The target is a SnoaL-like domain-containing protein from Alphaproteobacteria.

Target sequence: MGETSDDTQRKRIVVKEIMDAVMSGSSGSISRHFAPGAIFSNKNNAGIFDAPWFDRMEGEYRLNGEEEAKSFLNELLKRASYISYKPRGTIVEDENAASRCDWTRQDENGSLVTGTTMYWFGFTSDGRIRSIETIASIHSVISARRNDASVA

Starting minibinder sequence: LKRKFLGIDFDNFTDADREKLLRRMQQLKDIRDNSDVEDEDLRKQIEKILDEMEKRLKEAEAARQ

Computed backbone of the complex, before any changes:
């Protein structure tokens, strides 16, 4: 037999810990789940919105060792300001996992941003994260209406 | 909600954290009252998070006394 139900459950737990860290904005001890040289990637559509409002993490990042992973995760998670973060389940098969969340966050200007993030996890044979590929799709940006009688 | 929220550590709540929290709460109130938000579920989420923010603010201020 290749993968057991225990192996699958361990991967689900790792995914859940990552998602909990994103939701809370706290890295905790999740850096230990990353294999040496793990790849994090992000693509998103923030660039098509007509407002300077996102911390973007677009690109591909190699995390060489636990300290580099911890530093990267701390920076990534400093920007988490979720009002709502709704995981939509996790599918695990062999050395891969897919997960999705729907979220609402407040940006630095106070606007509400809604979106969906898709996650694709790759695991090593010992169950550590080899890669996380993320695609974030922003659906809307909602701002309060300007009051022209307010301070100019 | 967790010990940290909006980048605020409620176990080490500072005056700067308080000002940030109050500003964030006011921004959410402004969206609730003065935006084109027609999604009732989103409006309810705003109300719930404002209630939680007020609760955490009261608890944090009491702990500082």
């Amino acid at each position: 037999m290749g993968e057991t139900s225990d192996d699958t459950q361990r991967k689900r737990i790792v995914v859940k810990e990552i998602m909990d860290a994103v939701m809370s904005g706290s890295s905790g001890s999740i850096s230990r789940h990353f294999a040496p040289g793990a790849i994090f990637s992000n693509k998103n559509n923030a660039g098509i919105f007509d407002a300077p409002w996102f911390d973007r993490m677009e690109g591909e990042y190699r995390l060489n060792g636990e300290e580099e992973a911890k530093s990267f995760l701390n920076e990534l998670l400093k920007r988490a300001s979720y009002i709502s973060y709704k995981p939509r389940g996790t599918i695990v098969e062999d050395e891969n996992a897919a997960s999705r969340c729907d979220w609402t966050r407040q940006d630095e200007n106070g606007s509400l941003v809604t979106g969906t993030t898709m996650y694709w996890f790759g695991f090593t044979s010992d169950g550590r994260i080899r890669s996380i590929e993320t695609i974030a799709s922003i659906h809307s940006v909602i701002s309060a209406r300007r009051n022209d009688a307010s301070v100019a | 909600l967790k010990r940290k929220f909006l980048g605020i550590d409620f176990d080490n709540f500072t005056d700067a954290d308080r000002e940030k929290l109050l500003r964030r709460m006011q921004q959410l109130k402004d969206i609730r009252d003065n935006s084109d938000v027609e999604d009732e579920d989103l409006r309810k989420q705003i109300e719930k998070i404002l209630d939680e923010m007020e609760k955490r603010l009261k608890e944090a201020e009491a702990a500082r006394q």

All structures and binding outcomes here come from computation, not from measurement.

Is the binder mutant V37L predicted to bind better, worse or the same as the starting design?

Result: About the same. Neither valine nor the longer leucine at this loop position gives a reliably modelled complex. The starting design remains the parent sequence, the best so far, on which each mutant is built.

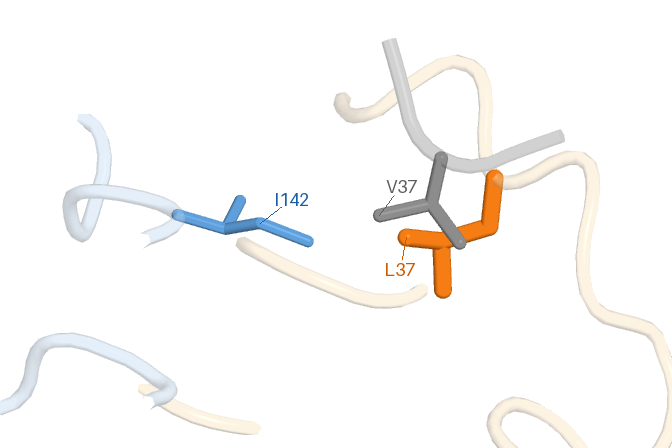
Binder replacement V37L near target I142, with the old side chain gray, the new one orange and the target blue. In every panel, a dashed line is a polar contact in that particular model; a bond that most other predictions lack is treated as absent in the text.

Is I31D a predicted upgrade over the parent sequence?

Result: No, it's a downgrade. Binder helix 1 trades a hydrophobic side chain for a charged one. Aspartate generally suits helices poorly, but neither version docks convincingly, so contacts cannot explain the result.

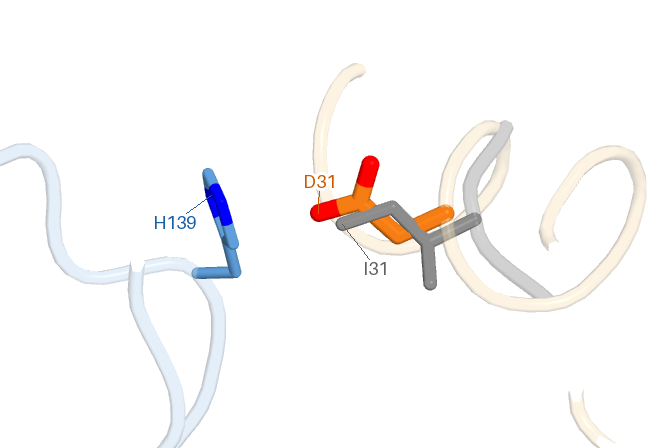
I31D near target H139, with the old binder laid onto the new pose.

Would swapping the parent sequence for N34P improve modelled binding?

Result: No, a setback. Proline lacks a backbone amide hydrogen and may disturb the end of binder helix 1. The binder's placement stays uncertain.

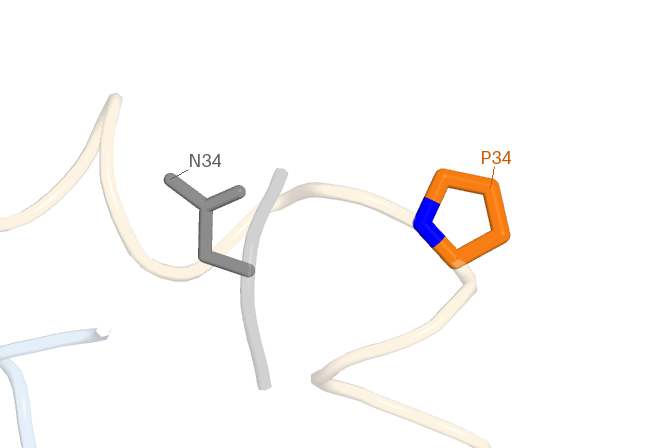
N34P, with the old binder laid onto the new pose and no target residue close enough to draw.

If we make D36A, do we lose predicted affinity?

Result: No, it is roughly kept. Removing this negative charge from the binder's loop leaves the docking unresolved, and the parent sequence stays.

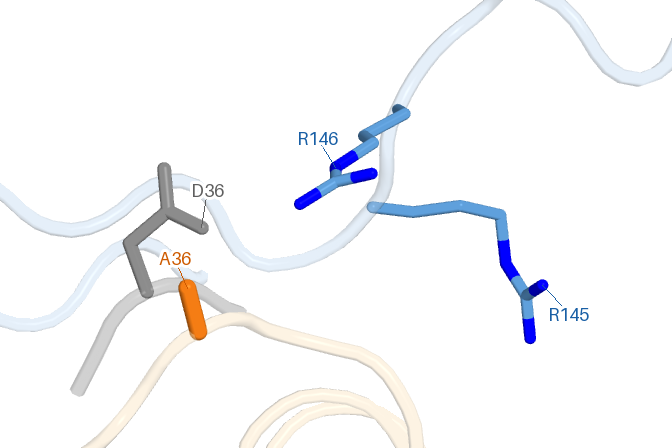
D36A with target R145 and R146.

Is S35W expected to bind better, worse or the same as the parent sequence?

Result: Worse. Bulky tryptophan may fit poorly in the loop after binder helix 1, though there is no dependable complex in which to check this.

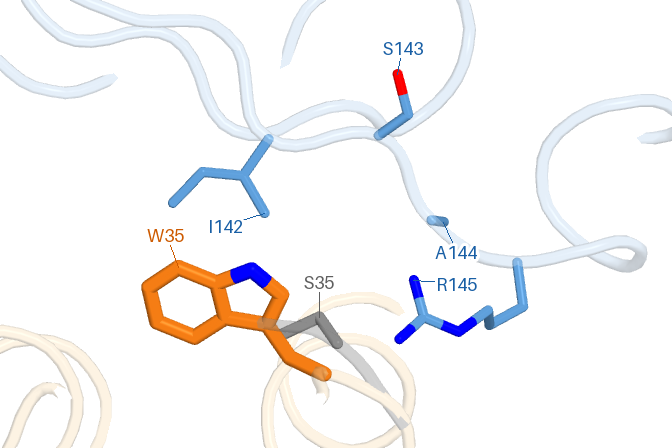
S35W with target I142, S143, A144 and R145.

Is D33E an upgrade in computed binding?

Result: No, it's a sideways move, and it is not kept. Glutamate lengthens this side chain in binder helix 1 while preserving its charge, and the binder still has no clear placement.

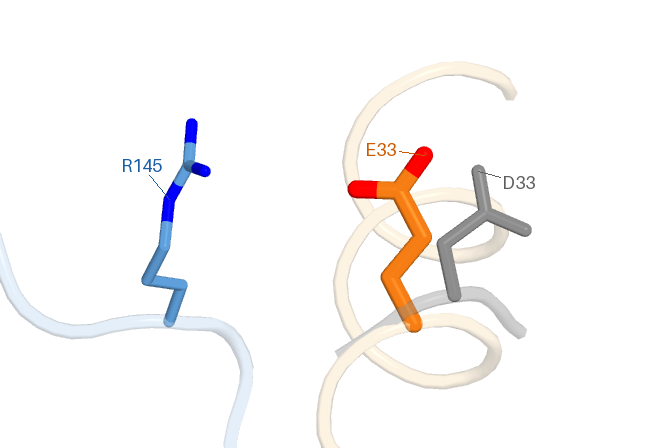
D33E with target R145.

Would making R24V and Q27M together improve predicted binding?

Result: No, a setback. Both polar side chains in binder helix 1 become hydrophobic. There are no trustworthy contacts to compare, and neither replacement can be blamed alone.

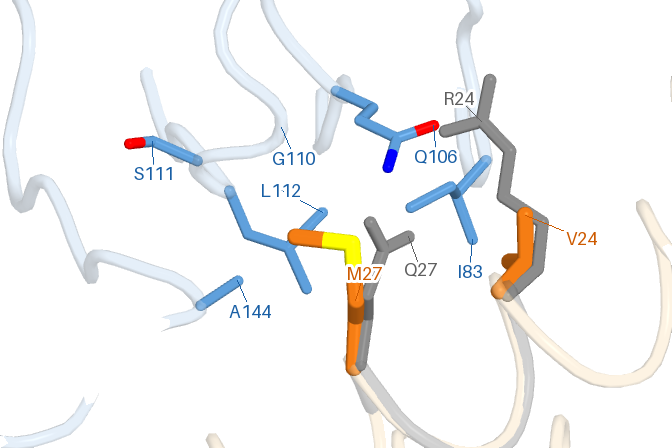
R24V and Q27M near target I83, Q106, L112 and A144, with the old binder laid onto the new pose.

If we make L28Y, do we lose modelled affinity?

Result: Yes, it falls. Tyrosine puts a larger, hydroxyl-bearing ring on binder helix 1. With the docking uncertain before and after, the cause is unclear.

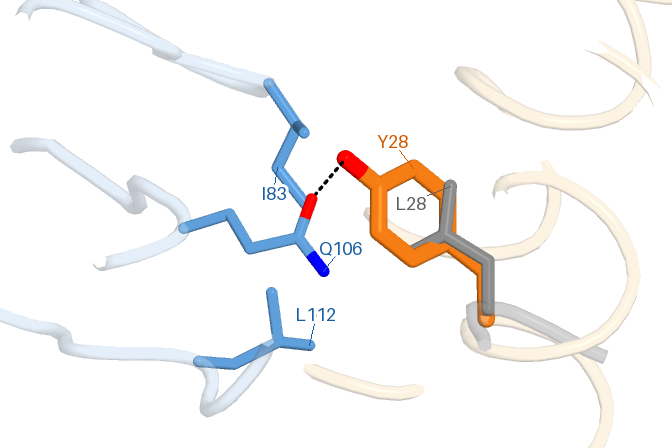
L28Y with target I83, Q106 and L112.

Is S35G predicted to bind better, worse or the same as the parent sequence?

Result: Better. The binder now has a credible placement, although its G35 makes no lasting contact with the target. Glycine allows backbone angles that serine and tryptophan disfavor, so it may help the loop turn between the helices. This mutant becomes the parent sequence.

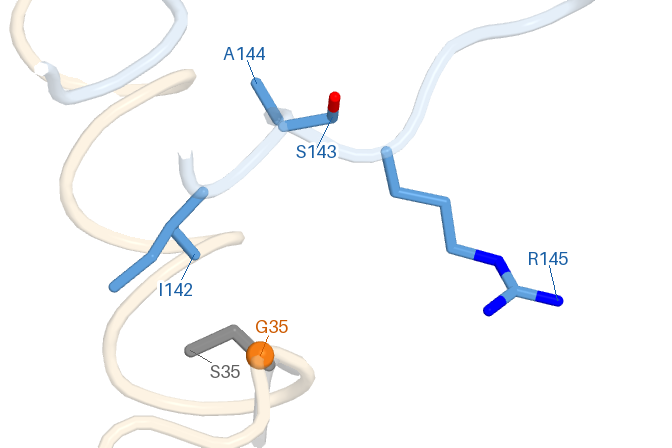
S35G with target I142, S143, A144 and R145.

Is Q45D with I49T a predicted upgrade over the new parent sequence?

Result: Yes, it's an upgrade. In binder helix 2, Q45 rests against target S84 and hydrogen-bonds to target T104. D45 instead lies against target I83 and S84 and forms a salt bridge with the target's positively charged K86. Binder position 49 touches target I83 as either isoleucine or threonine.

Elsewhere, binder G7 gains a backbone hydrogen bond with target K78, while binder D41 loses its salt bridge to target K86 and binder L42 leaves target T114. The new charge pairing may help, but this mutant cannot separate the replacements. Both are carried forward.

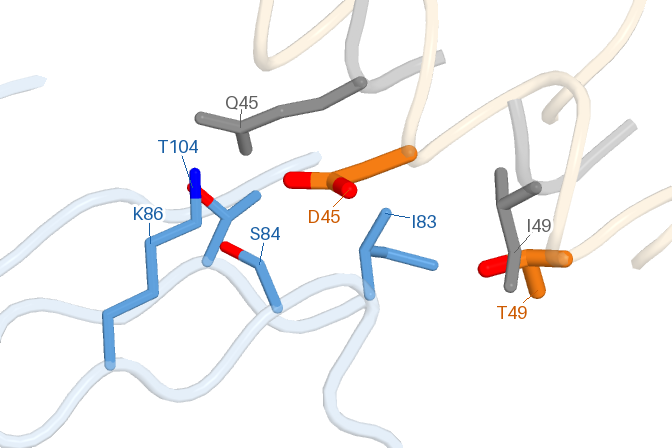
Q45D and I49T with target I83, S84, K86 and T104.

Would adding L28Y to this parent sequence improve computed binding?

Result: No, a large setback. Binder L28 nestles against target I83, Q106 and L112, whereas the tyrosine mutant can no longer be placed reliably. The ring is probably too bulky for this largely hydrophobic patch, consistent with its earlier setback.

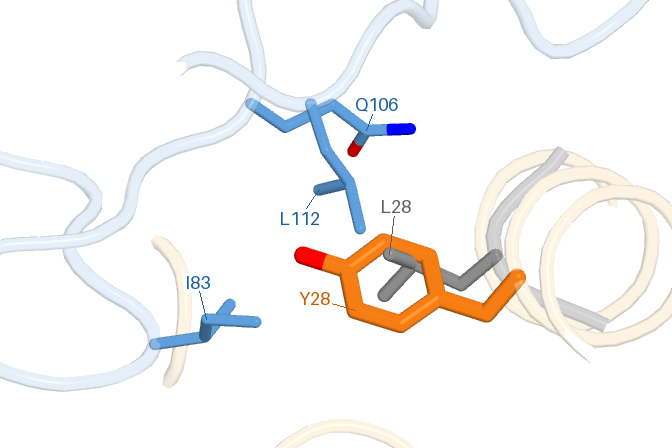
L28Y with target I83, Q106 and L112.

If we make I31L, do we lose predicted affinity?

Result: No, it is about level. In binder helix 1, isoleucine touches target S111, L112, S143 and A144, and leucine retains only L112 and A144. Binder L28 and I46 lose contact with target L112, while binder D45 gains a hydrogen bond to target S84. Either hydrophobic side chain seems adequate, and the parent sequence keeps I31.

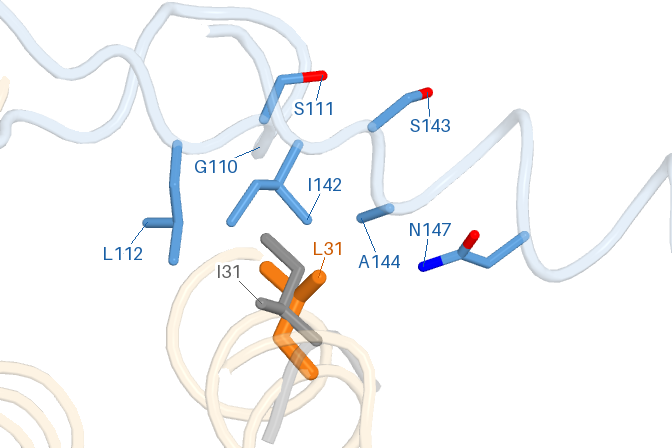
I31L with target S111, L112, S143 and A144 among the residues drawn.

Is D45Q modelled to bind better, worse or the same as the parent sequence?

Result: Worse. Neutral glutamine still touches target S84 but loses target I83 and the salt bridge to K86. The backbone bond between binder G7 and target K78 also disappears. Because binder T49 stays in place, this reversal isolates a benefit of aspartate, probably from its charge.

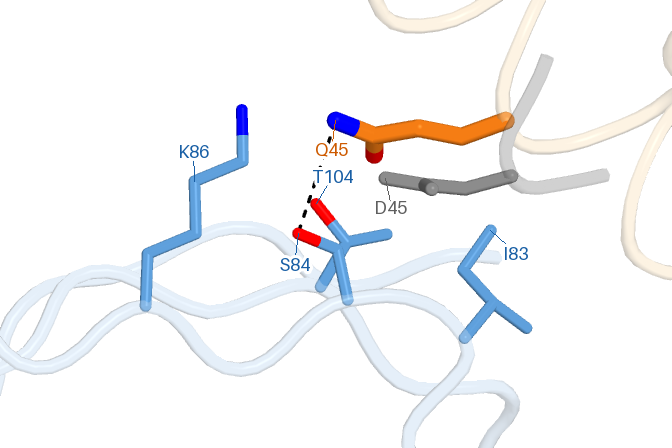
D45Q with target I83, S84, K86 and T104.

Is D45M an upgrade in expected binding?

Result: No, it's a downgrade. Methionine lies against target I83, S84 and T104 but cannot form the salt bridge, and the binder shifts. Binder L6 meets target I83, while binder G7 loses its bond to target K78. Binder Q27 moves its hydrogen bond from the target's N109 backbone to Q106 and leaves target A144. Hydrophobic contact apparently does not make up for the charge pair.

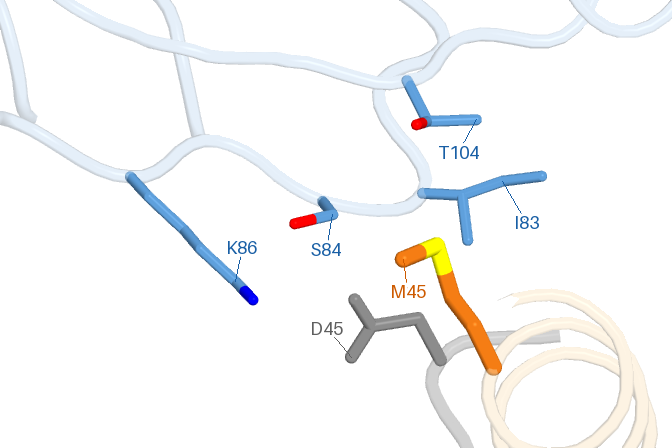
D45M with target I83, S84, K86 and T104.

Would swapping the parent sequence for R24K with D41E improve predicted binding?

Result: No, a setback. In binder helix 1, lysine keeps arginine's contact and backbone hydrogen bond with target Q106, but loses contact with target E108 and the hydrogen bond to the target's D107 backbone. In binder helix 2, D41 only grazes target K86, whereas the longer E41 forms salt bridges with target K86 and R88.

Binder D45 gains a hydrogen bond to target S84, but binder G7 and Q27 lose their links to target K78 and A144, respectively. The losses may outweigh the new salt bridges, though neither replacement is tested alone.

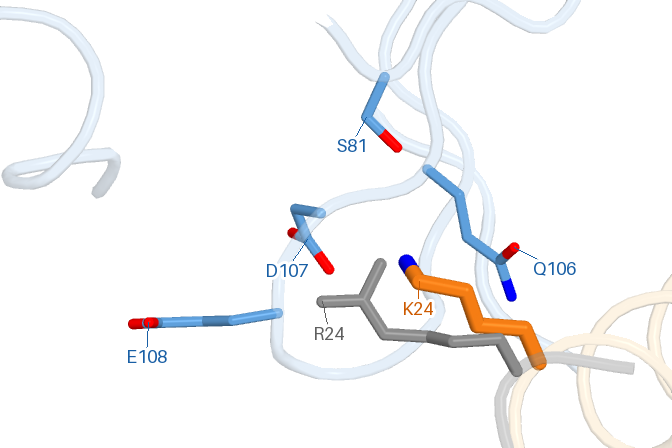
R24K with target S81, Q106, D107 and E108.

If we make V37M, do we lose computed affinity?

Result: Yes, it falls. The binder's loop valine only brushes target I142, and methionine finds no stable contact. Binder G7 also loses its backbone bond with target K78. The local contacts explain little, so the effect may be indirect.

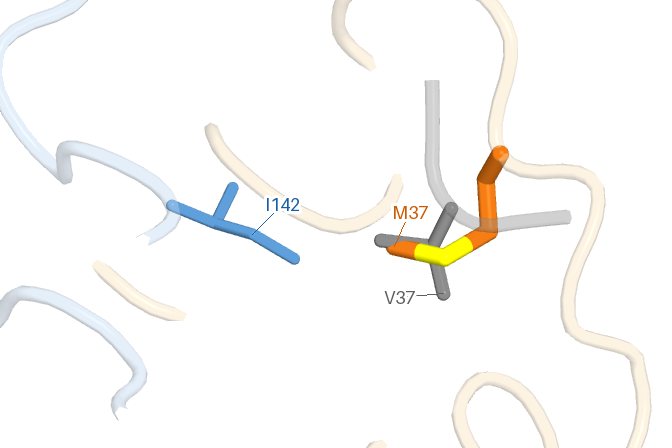
V37M with target I142.

Is L6G predicted to bind better, worse or the same as the parent sequence?

Result: Far better. In the binder's N-terminal loop, glycine gives up leucine's contact with target S81 but keeps the backbone hydrogen bond with target A80. Binder L1 now touches target D20, and binder R3 hydrogen-bonds to the target's I83 backbone. Binder Q27 gains a hydrogen bond to target Q106 while leaving A144. Removing the side chain may let the loop settle more closely along the target. This mutant becomes the parent sequence.

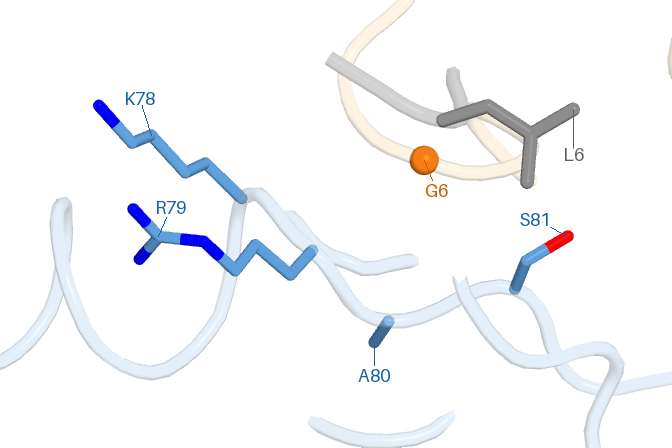
L6G with target K78, R79, A80 and S81.

Is K2T with D45L a modelled upgrade over this parent sequence?

Result: No, it's a downgrade. In the binder's N-terminal loop, K2 hardly reaches target S24, whereas T2 contacts target M23 and Y82 and hydrogen-bonds to the target backbone at A80 and Y82. Binder L45 keeps contact with target S84 and adds I83 and T104, but loses the salt bridge to K86.

Binder F5 gains contact with target S81 and I83, binder L1 leaves target D20, and binder R3 trades its bonds to the target's Y82 and I83 backbone for a backbone bond with M23. The missing charge fits the other setbacks at binder position 45, but K2T may also contribute.

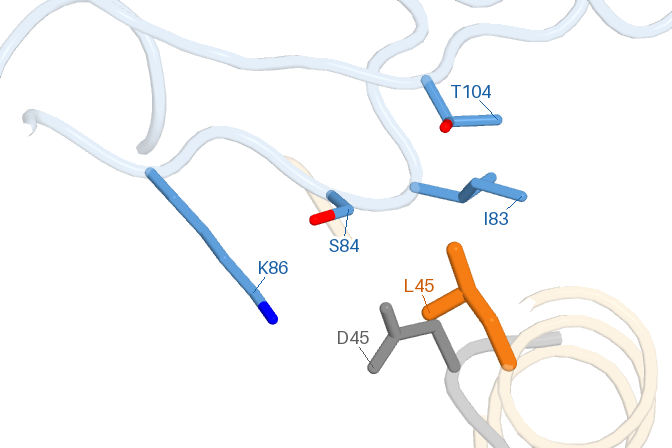
D45L with target I83, S84, K86 and T104.

The best design overall carries L6G, S35G, Q45D and I49T. It is predicted to bind far better than the starting design, with a confidently modelled interface.

Final sequence: LKRKFGGIDFDNFTDADREKLLRRMQQLKDIRDNGDVEDEDLRKDIEKTLDEMEKRLKEAEAARQ

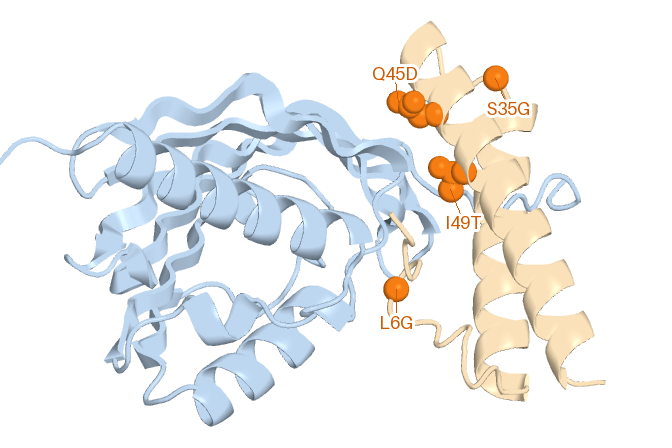
The whole final complex, with the target pale blue, the binder pale orange and the side chains that differ from the start as orange spheres.

The predictions favor a binder whose N-terminal loop hydrogen-bonds along the target's backbone: binder R3 with target Y82 and I83, and binder K4, G6 and G7 with target S24, A80 and K78, respectively. Glycine is preferred at binder positions 6 and 35, probably for its small size and backbone freedom.

On the binder's helices, they favor aliphatic side chains at L28, I31, L42 and I46, which together cover target I83, T104, Q106, L112 and A144. Leucine also serves at binder position 31. The binder's polar R24 and Q27 hydrogen-bond to target Q106, and its negatively charged D45 pairs with target K86. Binder T49 touches target I83 and bonds to its backbone, though its own benefit is untested.

The predictions argue against tyrosine at binder position 28 and uncharged replacements at 45. With less structural explanation, they also disfavor aspartate at 31, proline at 34, tryptophan at 35 and methionine at 37.